# Side-chain replacements in a minibinder against a Pedobacter BON domain-containing protein

Target, a BON domain-containing protein from Pedobacter sp. Leaf194 (possibly one domain of it): MTICNALFGYPFSISNFYMRKINTIKPYSFALIILLLASCNGYDRDKQIKQDLTMKAKEDVNFVGLNFIVRNRNVDIWGNCPTLRAKHNVMKKLNTIHVIKGVTDRIKIAPVNIDTNFSVKQLVDSLLAKHPRCWAQVINKNIFVEGQVKKEQIGELLASIHQKVPNRVLIDKTVIN

Starting minibinder, 76 residues: SVIALLRMAIAAAERQLKEAQEDLKAAEKDLAENGDEMTEDEKETKENAKKHNKRMIKIWQEIIEILEEMLEKELQ

Predicted structure:
Amino acid sequence: MTICNALFGYPFSISNFYMRKINTIKPYSFALIILLLASCNGYDRDKQIKQDLTMKAKEDVNFVGLNFIVRNRNVDIWGNCPTLRAKHNVMKKLNTIHVIKGVTDRIKIAPVNIDTNFSVKQLVDSLLAKHPRCWAQVINKNIFVEGQVKKEQIGELLASIHQKVPNRVLIDKTVIN
Amino acid sequence: SVIALLRMAIAAAERQLKEAQEDLKAAEKDLAENGDEMTEDEKETKENAKKHNKRMIKIWQEIIEILEEMLEKELQ
């Protein structure tokens, strides 16, 4: 994962620099590096889907009772919508993100209550947007962080949540991915 | 073997190129079909997705070119 971030975050054209050195690069090592890069690209795509959907959820009250994660371009979404029309509108918004390959719909029709914890949840959800397999629950004074997070990112994530919401108890229920 | 590994890497890179091209088209389609309903932040996210995928297409094309040159030399 670290190698993927270094190469794809770098503004540097491989062709302009490394084409002149092609005879000095061992084909075996280069091919292995490319295979590793190819396997990491799917996670970045899931991250982009999660970020896009998080932005849509922030602006749409129909998402208030919902949580979602992204795995291999599939969105797993669950929780409550107050009406079938609200659920329909959520599903329409998912369909506007054309890179999504599938949706596992576990939404139930049940009452949704907006309380003082909602603004805290929105803030935490914004921090979780770049972690496609992670979600949060805010219950009373507790923030529960659940799902899967990369080992190298969990410390920074928990620190950022604490910095933004220092008056809440942060409970880490994540598993390392 | 080195030749087999290079062929696997080329196939993987071609899949990534195809997916980046599809993702660029999807972002363009999202903006074209839903742009009027998007917030400025949502539009910025989609524009950044377009820029990202245009960059990825270029990178994967370059990687494929390098891998194909390496394969050609190994087959000599």

The binder laid two helices along an extended site. One end was largely nonpolar and included target Pro27, Tyr28, Phe30, Ala31 and Ile34. The other comprised a polar stretch from target Asn41 to Glu59 and a loop bearing target His98.

All structures were computed rather than measured, so every effect on binding is a prediction. In each round, a script applied replacements to the best design so far, termed the parent.

## The nonpolar patch and the surroundings of target His98

Round 1 introduced L5V/Q16S into helix 1. Binder Leu5 had rested against target Tyr28, Ala31 and Leu32, while Gln16 had hydrogen-bonded to target Asn41 and the Ala38 backbone. The pair was likely an improvement, and the variant became the parent. Val5 retained the same partners with less bulk, whereas Ser16 only grazed target Ala38. Smaller side chains may have let the helix settle more comfortably, although the contacts did not explain the gain.

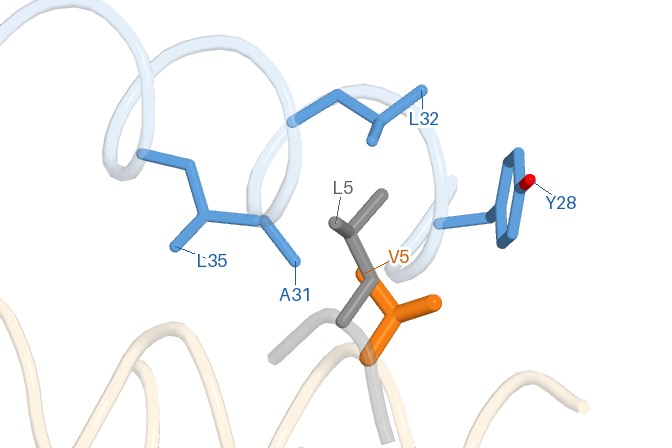
L5V beside target Tyr28, Ala31, Leu32 and Leu35, with the old side chain gray, the new one orange and target residues blue. Throughout, dashed lines are the polar contacts of just the one model drawn; the text follows the consensus of the predictions, so the two can differ.

Round 2 combined N34F/D41E/A49R. Binder Asn34 had touched target Thr96; in helix 2, Asp41 had brushed target Met55 and Ala49 had lacked a consistent partner. The combination merited attention because it improved predicted binding, and it was carried forward. Phe34 covered target Thr96 and His98, and Glu41 lay against target Met55 while pairing with Lys58. Arg49 formed a salt bridge with target Asp52 and hydrogen bonds to Gln51 and the Gln48 backbone. Greater reach plausibly helped, but no single replacement could be credited.

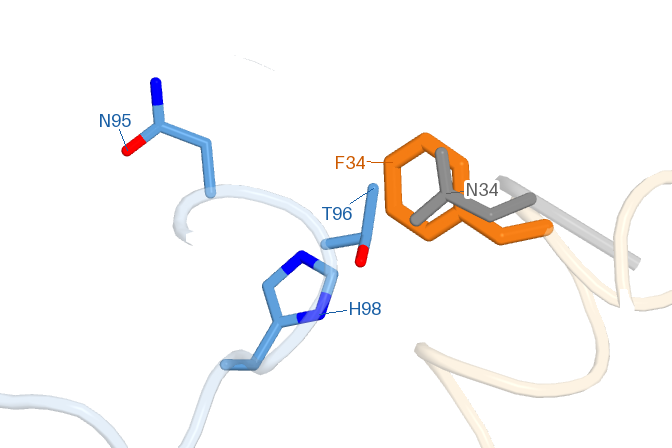
N34F with target Asn95, Thr96 and His98.

Round 3 tested V2E/F34M/R55E. Binder Val2 had contacted target Tyr28, Phe34 had covered target Thr96 and His98, and Arg55 had skimmed target Phe8. When it came to this set, modelled binding got worse, and the parent was retained. Glu2 still met target Tyr28, Met34 kept only target Thr96, and Glu55 had no stable partner. Binder Glu62 gained a hydrogen bond to target Ser15. The lost histidine contact or the added negative charge could have been responsible.

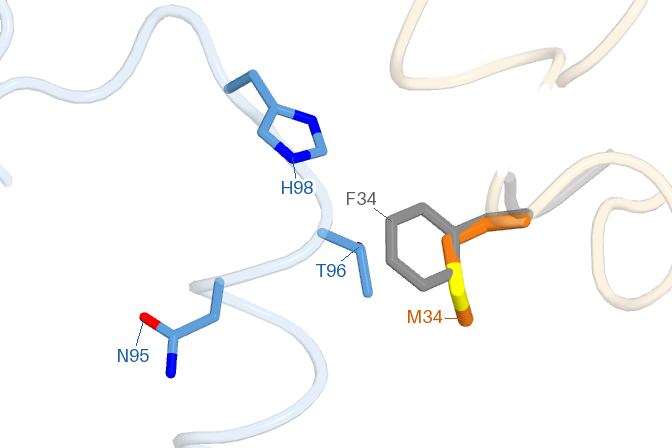
F34M with target Asn95, Thr96 and His98.

Round 4 made D23G/M56F. Binder Asp23 had formed a salt bridge with target Arg45, and Met56 had leaned on target Phe8. With these replacements, the complex was expected to form less readily, and neither was kept. Phe56 preserved its contact, but Gly23 scarcely reached target Arg45. Binder Glu19 also lost its bridge to that arginine, and binder Ala26 left target His98. Glycine probably contributed by removing a charge and loosening the helix, though it was not tested alone.

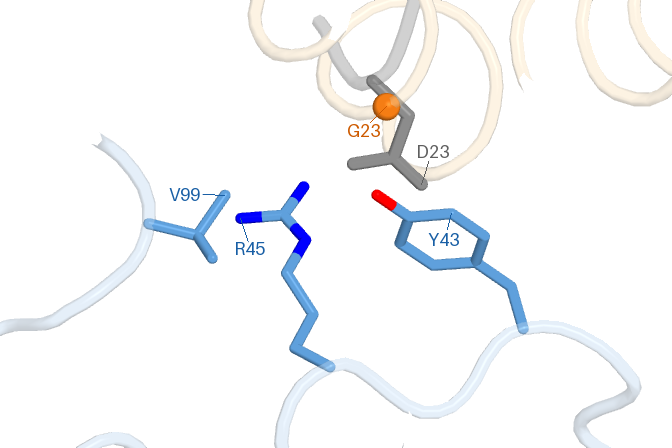
D23G with target Tyr43, Arg45 and Val99.

## The charged face around target Asp52

Round 5 applied E42K/R49H. Binder Glu42 had touched target Met55 and paired with Lys56, while Arg49 had engaged target Gln48, Gln51 and Asp52. Predicted binding after these replacements was far weaker, and the parent stood. Lys42 found target Glu59 but sat near the like-charged Lys56, and His49 merely rested on target Gln48. Binder Glu41 lost its salt bridge, and binder Ser16 lost a hydrogen bond that it made to target Asn41 in the parent. Both replacements plausibly disrupted the charge pairing along this face.

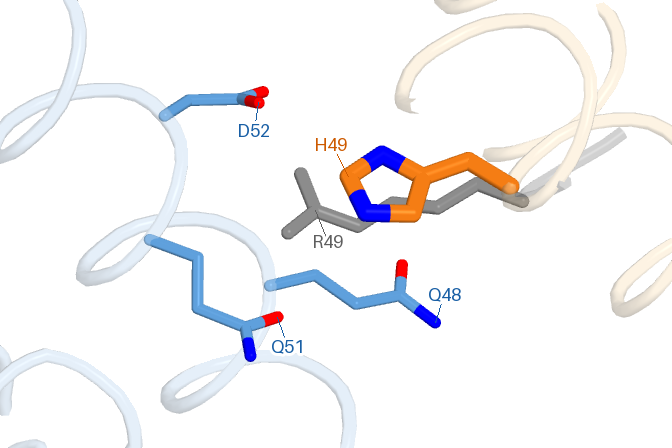
R49H with target Gln48, Gln51 and Asp52.

Round 6 examined E41G alone, removing the side chain that had met target Met55 and Lys58. The variant was predicted to bind about equally well and was not adopted. Gly41 made only marginal contact with target Met55 and no salt bridge. That bridge apparently contributed little, as is common for ion pairs exposed to water.

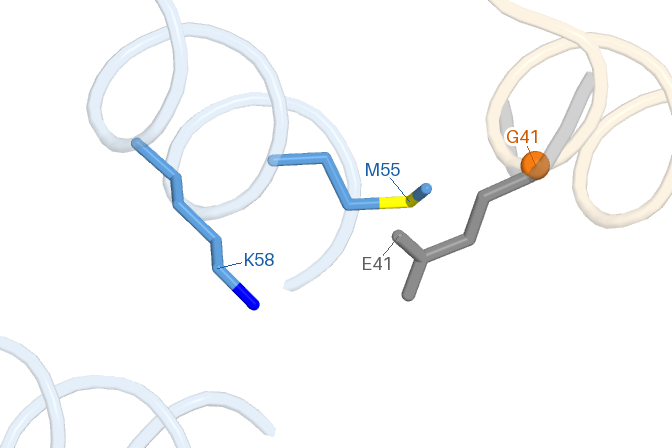
E41G with target Met55 and Lys58.

Round 7 introduced A13E/R49Y. Binder Ala13 had lightly touched target Ile34, and Arg49 had bonded to target Gln48, Gln51 and Asp52. The pair was likely a major setback and was discarded. Tyr49 lay on target Gln48 without the polar bonds, while Glu13 brought a charge against the nonpolar target Ile34. Nearby contacts shifted, with binder Ala9 losing target Ile34 and binder Trp60 exchanging target Leu37 for Asn41. Together with round 5, this suggested a need for Arg49, although a second replacement accompanied its loss each time.

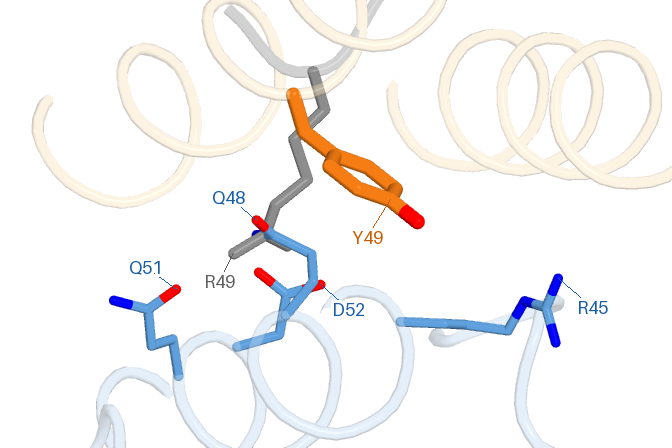
R49Y with target Arg45, Gln48, Gln51 and Asp52.

Round 8 made E42D, shortening the acid that had contacted target Met55 and Lys56. The replacement was notable because it impaired computed binding, so Glu42 remained. Asp42 still touched target Met55 but lost the salt bridge and lay near the negative target Glu59. Binder Asp30 and Glu33 also lost contacts with target His98. The position appeared to require the reach of glutamate as well as its charge.

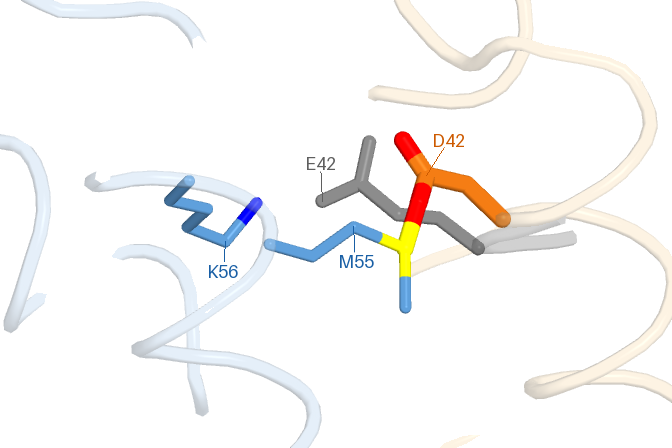
E42D with target Met55 and Lys56.

## Binder helix 1 and the patch around target Pro27

Round 9 tested V5F, where valine had nestled among target Tyr28, Ala31 and Leu32. In this case, predicted binding got worse, and Val5 was retained. Phe5 contacted only target Tyr28. The ring was presumably too bulky for a recess that had accommodated both leucine and valine.

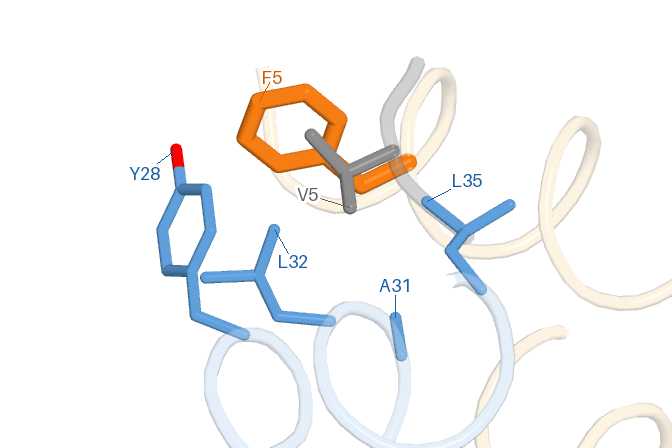
V5F with target Tyr28, Ala31, Leu32 and Leu35.

Round 10 combined E19Q/E74R. Binder Glu19 had paired with target Arg45, and Glu74 had grazed target Pro27. With both replaced, the complex was expected to form about as readily, and the parent was unchanged. Gln19 hydrogen-bonded to target Arg45 and the Asn41 backbone, whereas Arg74 made no lasting contact. Neutral hydrogen bonds may have compensated for the missing salt bridge.

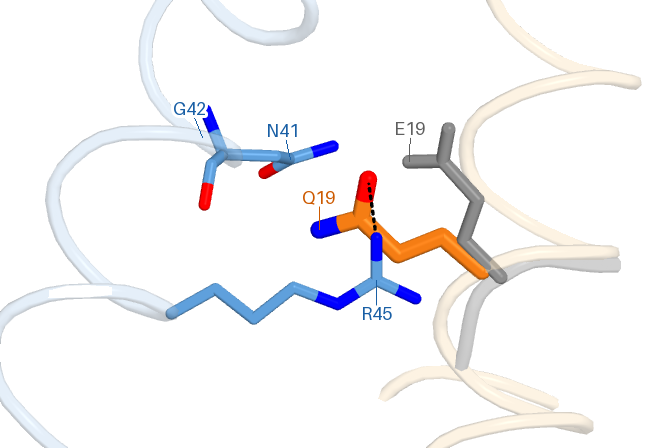
E19Q with target Asn41, Gly42 and Arg45.

Round 11 applied L6N/D30A. Binder Leu6 had rested on target Pro27. Binder Asp30 had lain against target Ile97 and His98, hydrogen-bonding to both the backbone and the side chain of the histidine. Modelled binding afterwards was much weaker, and the variant was dropped. Asn6 only brushed target Ala31, and Ala30 hardly reached target His98, which also lost its contacts with binder Ala26 and Glu33. Helix 1 had probably been loosened at both ends, in proportions that could not be separated.

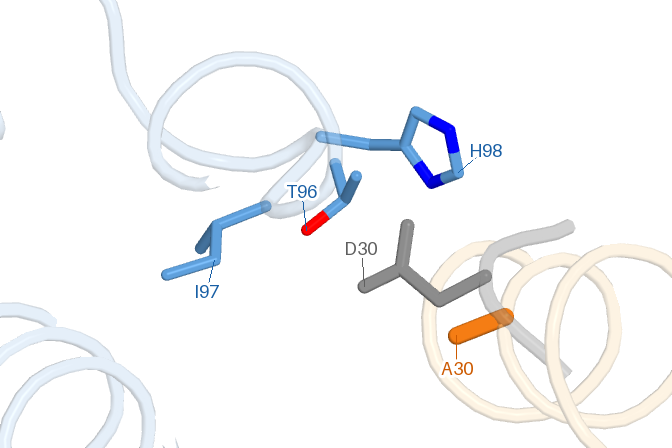
D30A with target Thr96, Ile97 and His98.

Round 12 made M70I near the end of helix 2, where methionine had contacted target Pro27 and Phe30. The variant was predicted to bind less well and was set aside. Ile70 kept both partners, but binder Leu6 lost target Pro27 and binder Glu33 lost its hydrogen bond to target His98. The branched side chain may have fitted less easily than flexible methionine, shifting the binder on the site.

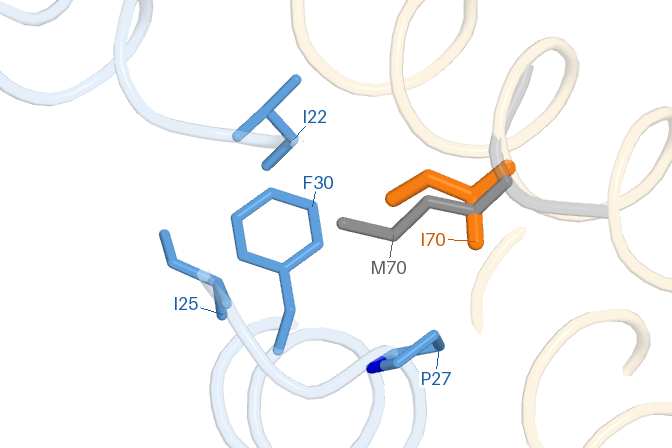
M70I with target Ile22, Ile25, Pro27 and Phe30.

## The surface near target Met55 and the interface margins

Round 13 introduced T45F in helix 2, where threonine had touched only target Met55. The replacement was likely an improvement, and the variant became the parent. Phe45 spread across target Gln48, Gln51, Asp52 and Met55. Binder Arg49 gained a salt bridge to target Asp44 and gave up its hydrogen bond to Gln51. Polar side chains also offer carbon surface to a ring, and this broader packing plausibly outweighed the closer approach of binder Asp30 and Glu42 to the like-charged target Asp52.

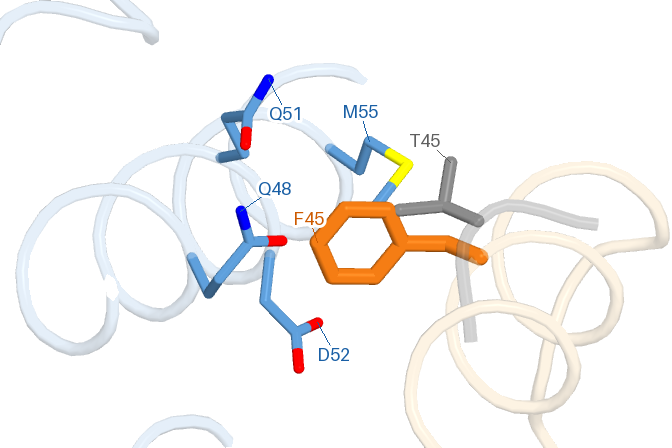
T45F with target Gln48, Gln51, Asp52 and Met55.

Round 14 tested E62I, where glutamate had hydrogen-bonded to target Ser15. The replacement was informative because it left predicted binding essentially unmoved; it was not kept. Ile62 had no persistent partner, while binder Glu19 gained packing against target Arg45. The lost hydrogen bond seemed to be dispensable.

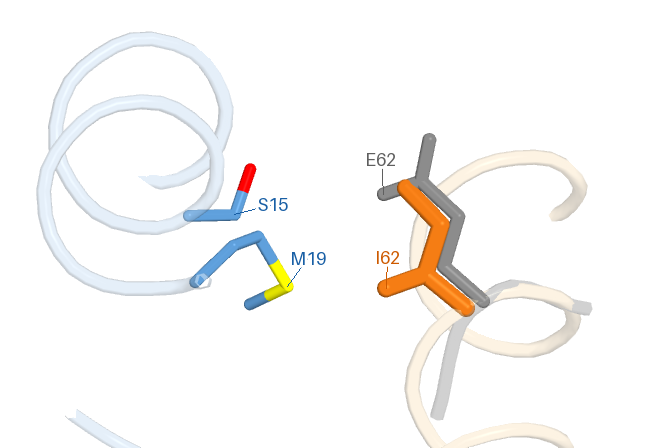
E62I with target Ser15 and Met19.

Round 15 made V2T/E74D near the binder's termini. Val2 had leaned on target Tyr28, and Glu74 had skimmed target Pro27. As for this pair, computed binding stayed about where it was, and the parent was retained. Thr2 lightly touched target Pro27 and Tyr28, and Asp74 remained at the fringe of target Pro27. These peripheral positions appeared to tolerate modest changes.

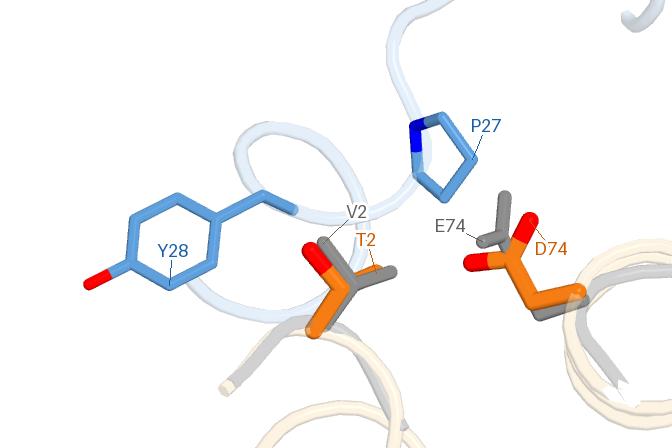
V2T/E74D with target Pro27 and Tyr28.

Round 16 applied E28K/K29L/G35A to helix 1. Binder Lys29 had lain against target His98, whereas Glu28 and Gly35 had lacked regular partners. With these replacements, the complex was expected to form about as readily, and none was carried forward. Leu29 preserved the histidine contact, and Lys28 and Ala35 remained unengaged. Position 29 probably contributed through its carbon chain more than its charge.

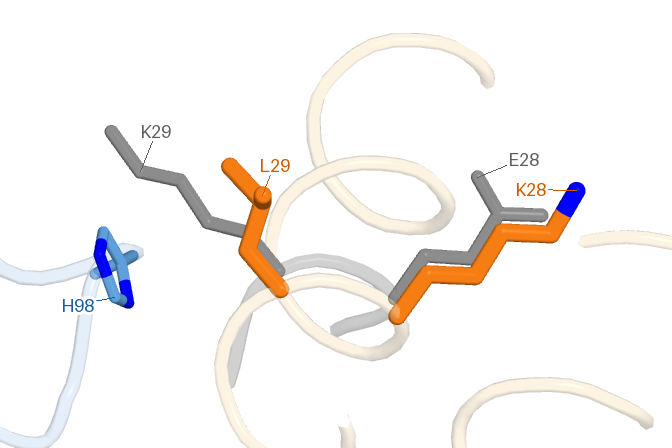
E28K/K29L with target His98.

Round 17 combined E19W/F34Q. Binder Glu19 had formed a salt bridge with target Arg45, and Phe34 had covered target Thr96 and His98. Predicted binding afterwards was about the same, and the parent stood. Trp19 lay against target Asn41 and Arg45, Gln34 kept only target Thr96, and binder Asp23 lost its packing against target Arg45. Either both positions were tolerant, or a gain at one offset a loss at the other.

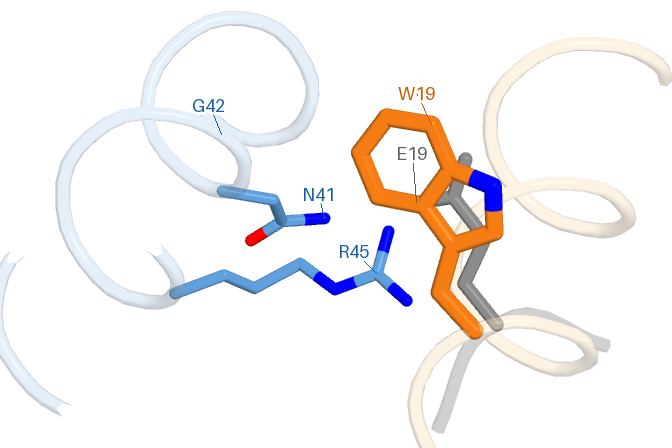
E19W with target Asn41, Gly42 and Arg45.

## The interface as a whole

The best design emerged from round 13 and carried L5V/Q16S/N34F/D41E/T45F/A49R. It was predicted to bind far better than the starting design, and its interface was modelled with confidence.

Final sequence: SVIAVLRMAIAAAERSLKEAQEDLKAAEKDLAEFGDEMTEEEKEFKENRKKHNKRMIKIWQEIIEILEEMLEKELQ

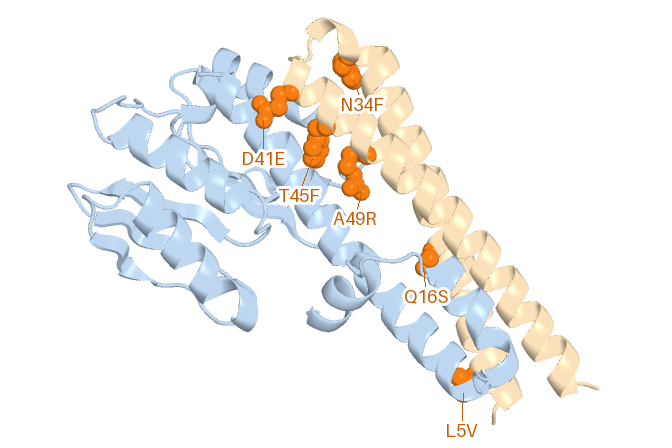
The final complex, with the target pale blue, the binder pale orange and side chains differing from the start shown as orange spheres.

At the nonpolar patch, the predictions favored a compact aliphatic residue at binder position 5 and flexible methionine at 70, with Leu6 retained against target Pro27. Binder Ala9, Trp60, Ile63, Ile66 and Leu67 also lined this region but were never varied.

Across the polar region, they favored an aromatic ring at binder position 45 and, at 42, an acid long enough to reach target Lys56, each supported by a single replacement. Combined replacements pointed less directly to binder Arg49 near target Gln48, binder Asp23 opposite target Arg45, and binder Asp30 at target His98. Binder positions 19, 29, 41, 62 and 74 appeared more permissive.

The predictions argued against a bulky ring at binder position 5, isoleucine at 70, and a shorter acid at 42. With less certainty about individual causes, they also disfavored a positive charge at 42, polar replacements at 6 or 13, and removal of the polar side chains at 23, 30 and 49.